# Mutating a nanobody against an SMP-30/gluconolactonase/LRE family protein

The starting design is a 124-residue nanobody, numbered sequentially along its chain, that has no reliable placement on its target. That target is an SMP-30/gluconolactonase/LRE family protein from Enterobacterales, possibly just one domain of it. All structures and outcomes here are computed predictions, plausible but never measured.

Target sequence: ANQLGEGPCWHGPEQALYWVDALAPAVHRLDAAGNHDHWVMPEIIGSFVFRRGGGLVGALKTGFATIDLADGAVHTIV

Starting nanobody: QVQLVESGGGLVQTGDSLRLSCAASGRTFSISLMGWFRQAPGKERELVAAILRRDSNTYYADFAKGRFTISRDNAKNMLYLRMSSLKPEDTAVYYCAAIVSTDSPGPPRPQDYWGQGTQVTVSS

In silico complex, binder last:
């Protein structure tokens, strides 16, 4: 599901809720049972979408980036 | 630190409404999202609804859509869950949760706070 803005956005395959925390900045995931993960981002993320193969594409101030949630790696898209 | 105190639970009958409240105190500015979870005897805890701190975007679990409403009052640091058309299946302990901002990378850490829970019992 695509959501412009900070979320919260439900990811059905994972049964988990995602949102962006502008204060940190970070991406958060909270699954239905209450297990919480987060990934610190190098800059503020304004919005995000889920990638088909996993992870996210986020809109950063400097441009779009892919976010690999296995290790938190952020790669800017030129 | 953030402290959360729930109230408003109780024994009600099928079809009744209840409003749960959660008073937040402490460093509430650091909260990024608040939510309600519930846990029935013998079942896993499950997310009911959530709302962002900075805007009014919300999420509802499928079982809550159309019957429950999450809301907040940032001036009073209150989170609410209005539950209507209650059913025996809604019997559970309801927990308020607050997810706070973090400035540390790494594995998940407890940067979240939970209340003690409030019992809701719905009789037939």

Each candidate is built on and compared with the reference, the best design so far. Mutated positions always belong to the binder.

## L to Y at position 52 and P to V at position 108

This candidate comes out behind in the prediction. It adds an aromatic ring to CDR2 and frees the CDR3 backbone, but neither design docks convincingly, so contacts cannot explain the loss.

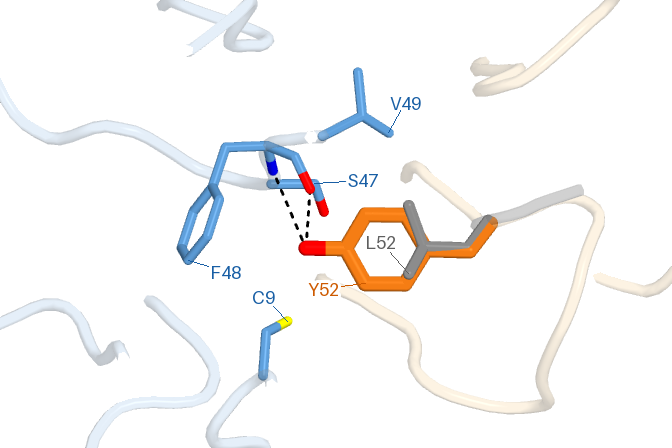
L to Y at 52 near target C9, S47, F48 and V49, with the old binder overlaid on the new pose (old side chain gray, new orange, target blue). Throughout, dashed lines are the polar contacts of just the one model drawn; the text follows the consensus of the predictions, so the two can differ.

## Y to M at position 59

Trading this CDR2 ring for a flexible chain is expected to hurt. The placement stays uncertain, leaving no specific contact to blame.

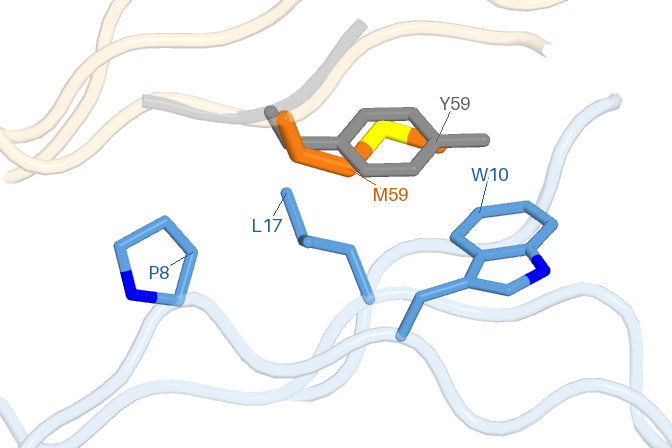
Y to M at 59, with target P8, W10 and L17.

## L to F at position 52 and D to T at position 112

The pair is predicted to be deleterious. A larger side chain in CDR2 and one less negative charge in CDR3 still leave the binding mode unresolved.

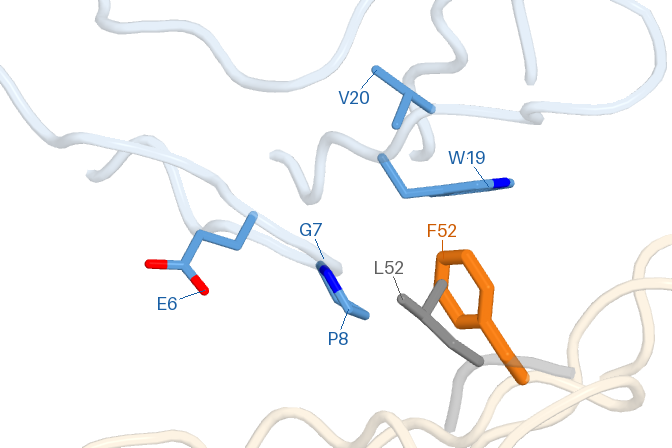
L to F at 52, with target E6, G7, P8, W19 and V20.

## A to V at position 50 and Y to R at position 59

This CDR2 candidate is inferior by the score, again without a trustworthy pose. Both losing replacements of Y59 remove its ring, though here the bulkier V50 may also be responsible.

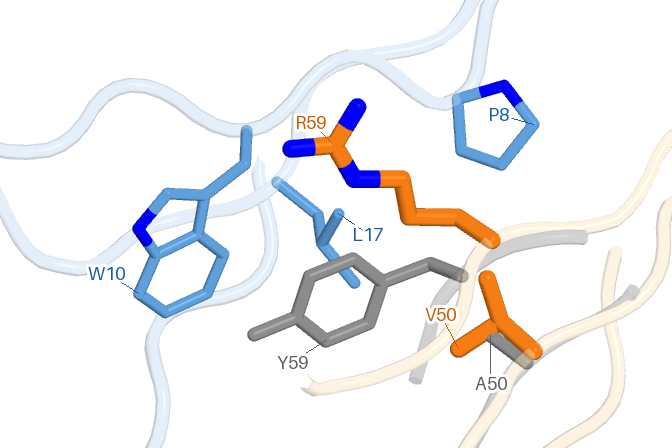
Y to R at 59 and A to V at 50, with target P8, W10 and L17.

## S to K at position 101

A long, positive side chain in CDR3 is predicted to impair binding. With no settled interface, the cause is unclear, and the starting design remains the reference.

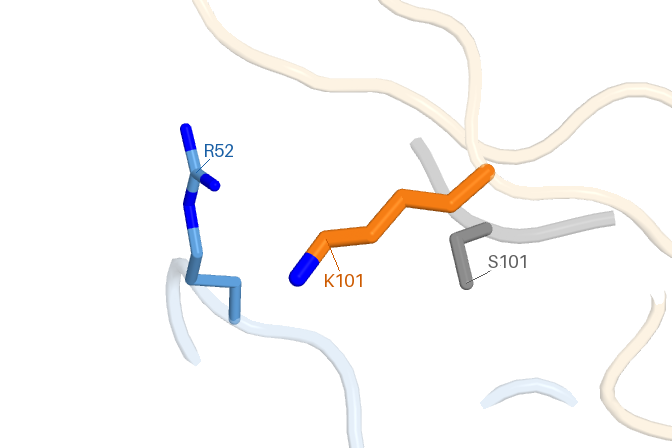
S to K at 101 near target R52, with the old binder overlaid on the new pose.

## V to P at position 100

This mutation is expected to help, and the candidate becomes the reference. The nanobody now has a defined pose, yet P100 in CDR3 only grazes target H28. That contact hardly explains the gain, so an indirect effect on loop shape is possible.

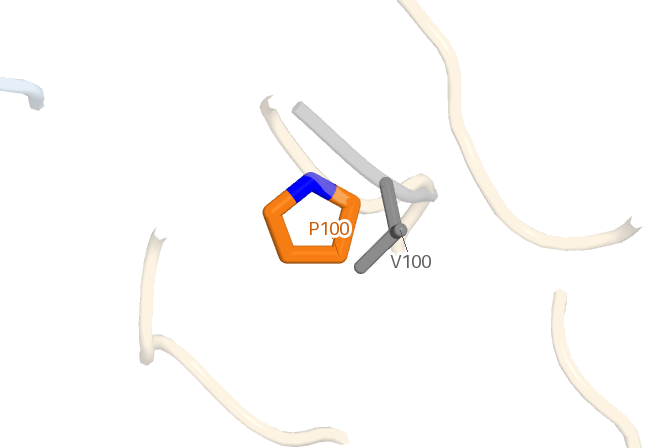
V to P at 100, with no target residue close enough to draw.

## D to S at position 55 and T to P at position 102

Together these are predicted to improve binding, and both are carried forward. In CDR2, D55 holds a negative charge near target E6, which is also negative, whereas neutral S55 hydrogen bonds to it. Binder L52 also shifts its packing from target G7 to E6.

In CDR3, T102 makes a backbone hydrogen bond to target D21 and rests against H38. P102 gives up that bond but lays its nonpolar ring against target A24, A26 and H38. Relieved repulsion and broader packing are both plausible causes, and this candidate cannot separate them.

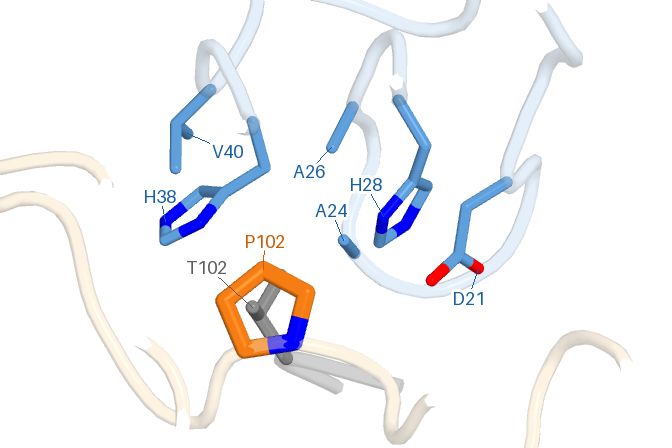
T to P at 102, with target D21, A24, A26, H28, H38 and V40.

## P to G at position 108

Glycine comes out behind in the prediction. P108 in CDR3 sits against target H38, while G108 merely brushes target V78 in an altered pose. Losing the ring probably costs both contact surface and loop rigidity.

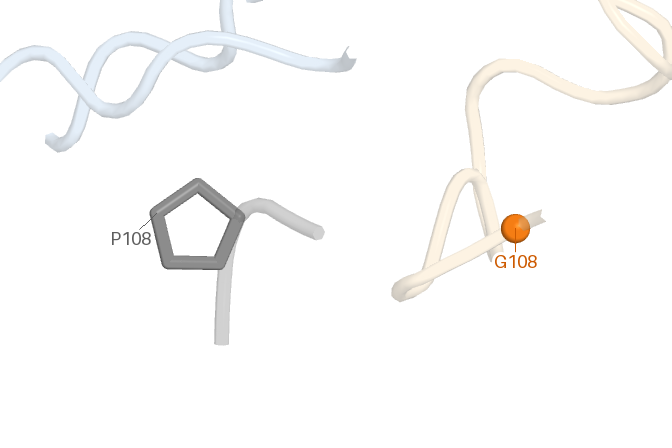
P to G at 108, with the old binder overlaid on the new pose and no target residue close enough to draw.

## I to M at position 99

This CDR3 mutation is expected to hurt severely. I99 nestles against target W19, L30 and H36, and with M99 the model can no longer place the nanobody reliably. Both residues are hydrophobic, so the patch seems to favor isoleucine's compact, branched shape.

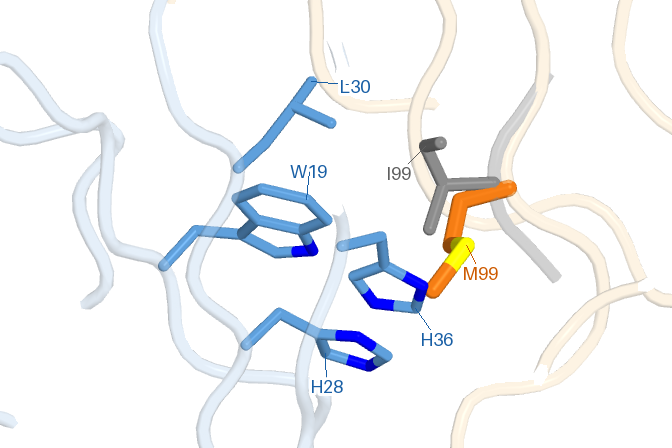
I to M at 99, overlaid on the earlier pose, with target W19, H28, L30 and H36.

## L to M at position 33 and P to T at position 110

The combination is predicted to be neutral and is not kept. In CDR1, M33 leans on target W19 just as L33 does. In CDR3, P110 has only a glancing contact with target H38, and T110 has no consistent partner. Little packing changes, which fits the outcome.

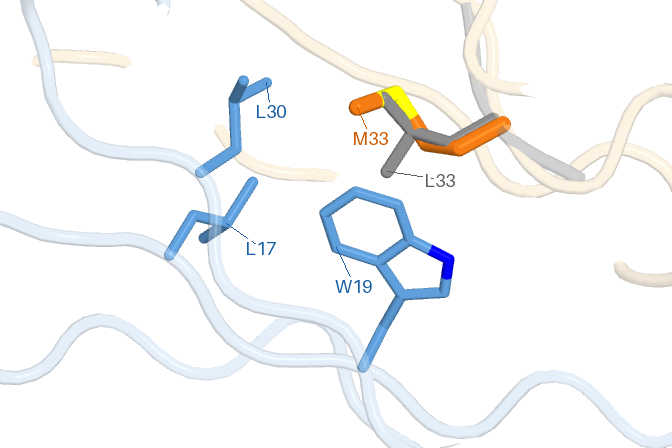
L to M at 33, with target L17, W19 and L30.

## A to M at position 50

The larger CDR2 residue is inferior by the score. A50 scarcely reaches target L17, while M50 presses against both L17 and L30. However, binder I99 loses its own contact with target L30, suggesting that methionine crowds a useful neighbor.

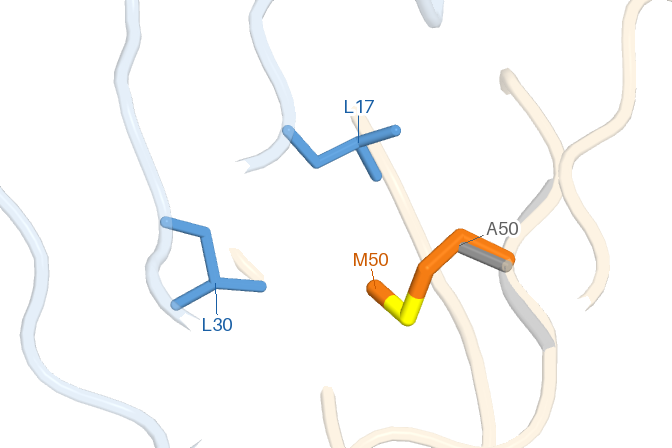
A to M at 50, with target L17 and L30.

## R to I at position 54 and P to F at position 100

This candidate comes out about level in the prediction, so the reference stands. R54 in CDR2 lies against target L23, a contact I54 does not maintain. F100 skims target H28 as P100 does, so proline may not be uniquely suitable there.

Elsewhere, binder D112 loses its hydrogen bond and packing with target H36, while binder Q111 settles against H36 and hydrogen bonds to H38. These exchanges may offset each other.

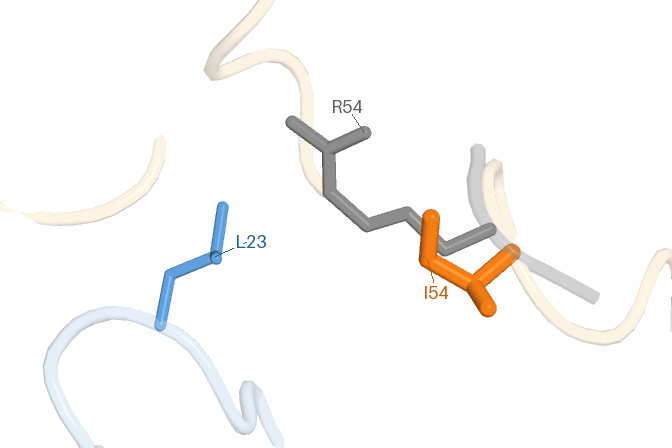
R to I at 54, with target L23.

## S to T at position 55 and Y to F at position 59

These CDR2 mutations are expected to make little difference and are set aside. T55 replaces the hydrogen bond to target E6 with a faint touch, while F59 covers target P8, W10 and L17 just as Y59 does. The ring at 59 thus seems to matter more than its hydroxyl, and the bond at 55 may be dispensable.

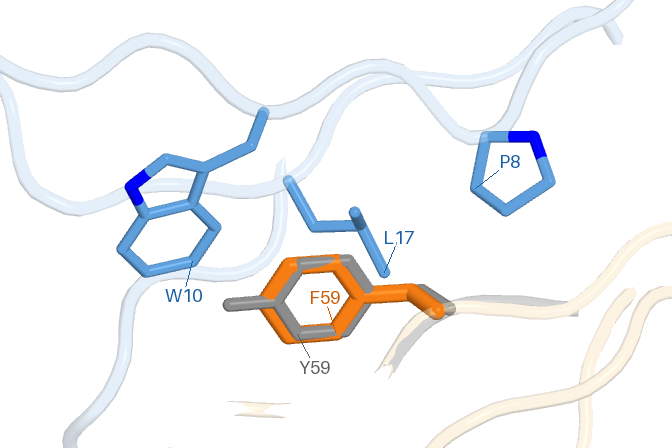
Y to F at 59, with target P8, W10 and L17.

## S to F at position 32 and R to Q at position 109

The pair is predicted to be strongly deleterious. S32 in CDR1 hydrogen bonds to target W19 and fits against D21, whereas R109 in CDR3 only skirts target H38. The candidate has no dependable pose. Bulky F32, which cannot make serine's side-chain bond, is the likelier cause, but it is not tested alone.

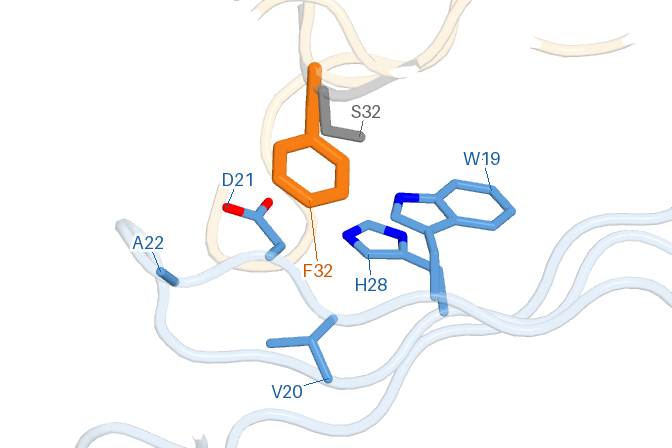
S to F at 32, overlaid on the earlier pose, with target W19, V20, D21, A22 and H28.

## N to S at position 57 and P to T at position 110

This candidate is superior by the score and becomes the reference. N57 in CDR2 hydrogen bonds to the backbone of target G7, while S57 only brushes G7 and P8. T110, like P110, lightly touches target H38.

The new bond appears elsewhere, between the backbone of binder P108 and target H38, perhaps because CDR3 adjusts. T110 has already appeared in a neutral pair, but neither mutation is tested alone, so the credit stays with the combination.

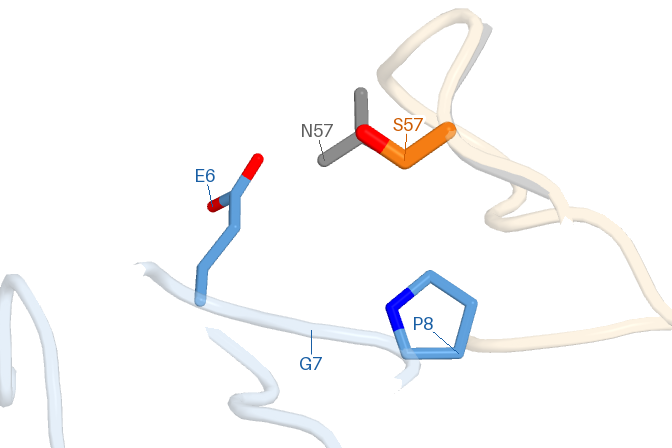
N to S at 57, with target E6, G7 and P8.

## S to Q at position 32 and L to V at position 52

These mutations are predicted to impair binding sharply, and the pose becomes uncertain. In the reference, S32 bonds to target W19 and sits against D21, while L52 spans target E6, P8 and W19. Glutamine may be too long for the first site, or valine too short for the second. Both larger residues tried at 32 accompany steep losses, hinting at limited room.

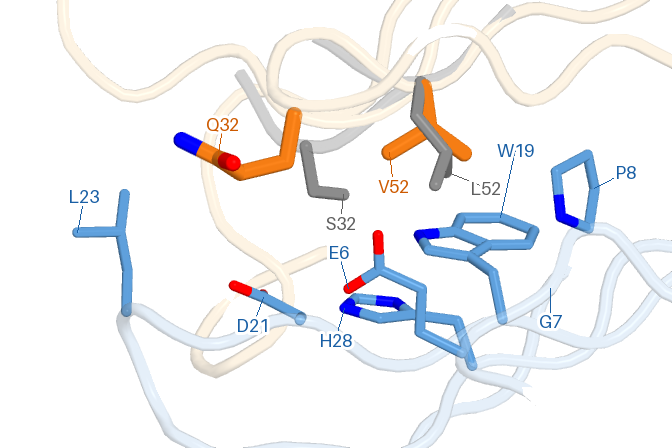
L to V at 52 and S to Q at 32, overlaid on the earlier pose, with target E6, G7, P8, W19, D21, L23 and H28.

## S to G at position 30 and P to G at position 108

This candidate comes out far behind in the prediction. Binder S30 in CDR1 loses its slight contact with target L23, and the backbone bond from position 108 to target H38 disappears. Neither glycine keeps a lasting contact, and the pose changes. G108 is also unfavorable alone, supporting a structural role for the proline, though G30 may add to the loss.

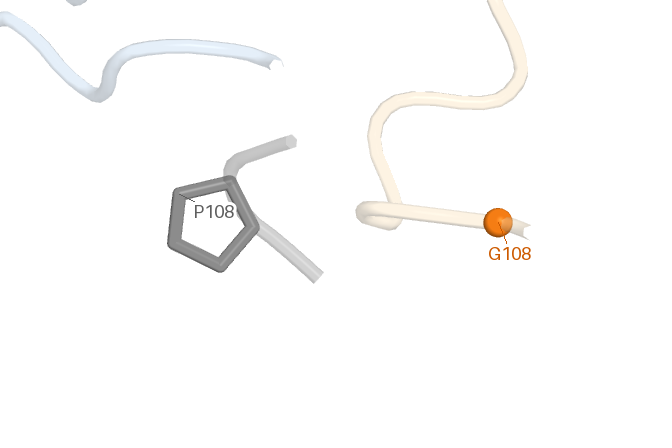
P to G at 108, with the old binder overlaid on the new pose and no target residue close enough to draw.

## The resulting design

The best design carries V to P at 100, D to S at 55, T to P at 102, N to S at 57 and P to T at 110. It comes out far ahead of the start in the prediction, with moderate confidence in its interface.

Final nanobody: QVQLVESGGGLVQTGDSLRLSCAASGRTFSISLMGWFRQAPGKERELVAAILRRSSSTYYADFAKGRFTISRDNAKNMLYLRMSSLKPEDTAVYYCAAIPSPDSPGPPRTQDYWGQGTQVTVSS

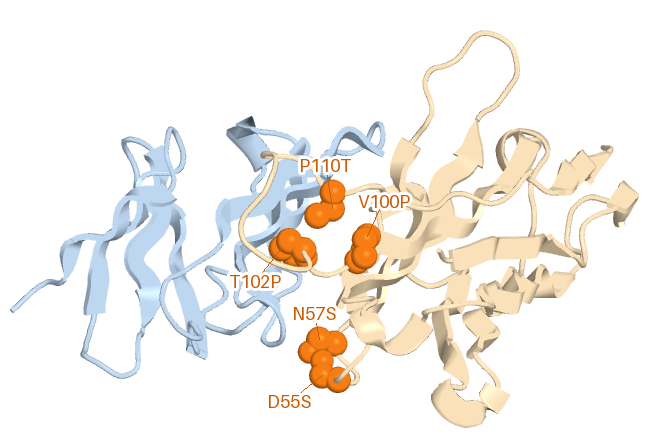
The whole final complex, with the target pale blue, the binder pale orange and the mutated side chains as orange spheres.

## What this target wants from a binder

The predictions favor closely fitted hydrophobic cover for the target's strands. Binder I99 supplies a branched chain against target W19, L30 and H36, with leucine or methionine at 33 and leucine at 52 also meeting W19. An aromatic ring at 59 suits target P8, W10 and L17, and P102 fits target A24, A26, H38 and V40.

Hydrogen bonds accompany this packing: binder S32 to target W19, S101 to D21, D112 to H36 and the P108 backbone to H38. The framework, never mutated here, also contributes. Its F37, R45, L47 and W114 engage the target mainly around L30 to G34.

The predictions favor keeping 32 and 50 small and 55 uncharged beside target E6. They disfavor methionine at 50, 59 or 99 and glycine at 108. Preferences at 32, 52, 55 and 102 are less certain because they rest on paired mutations.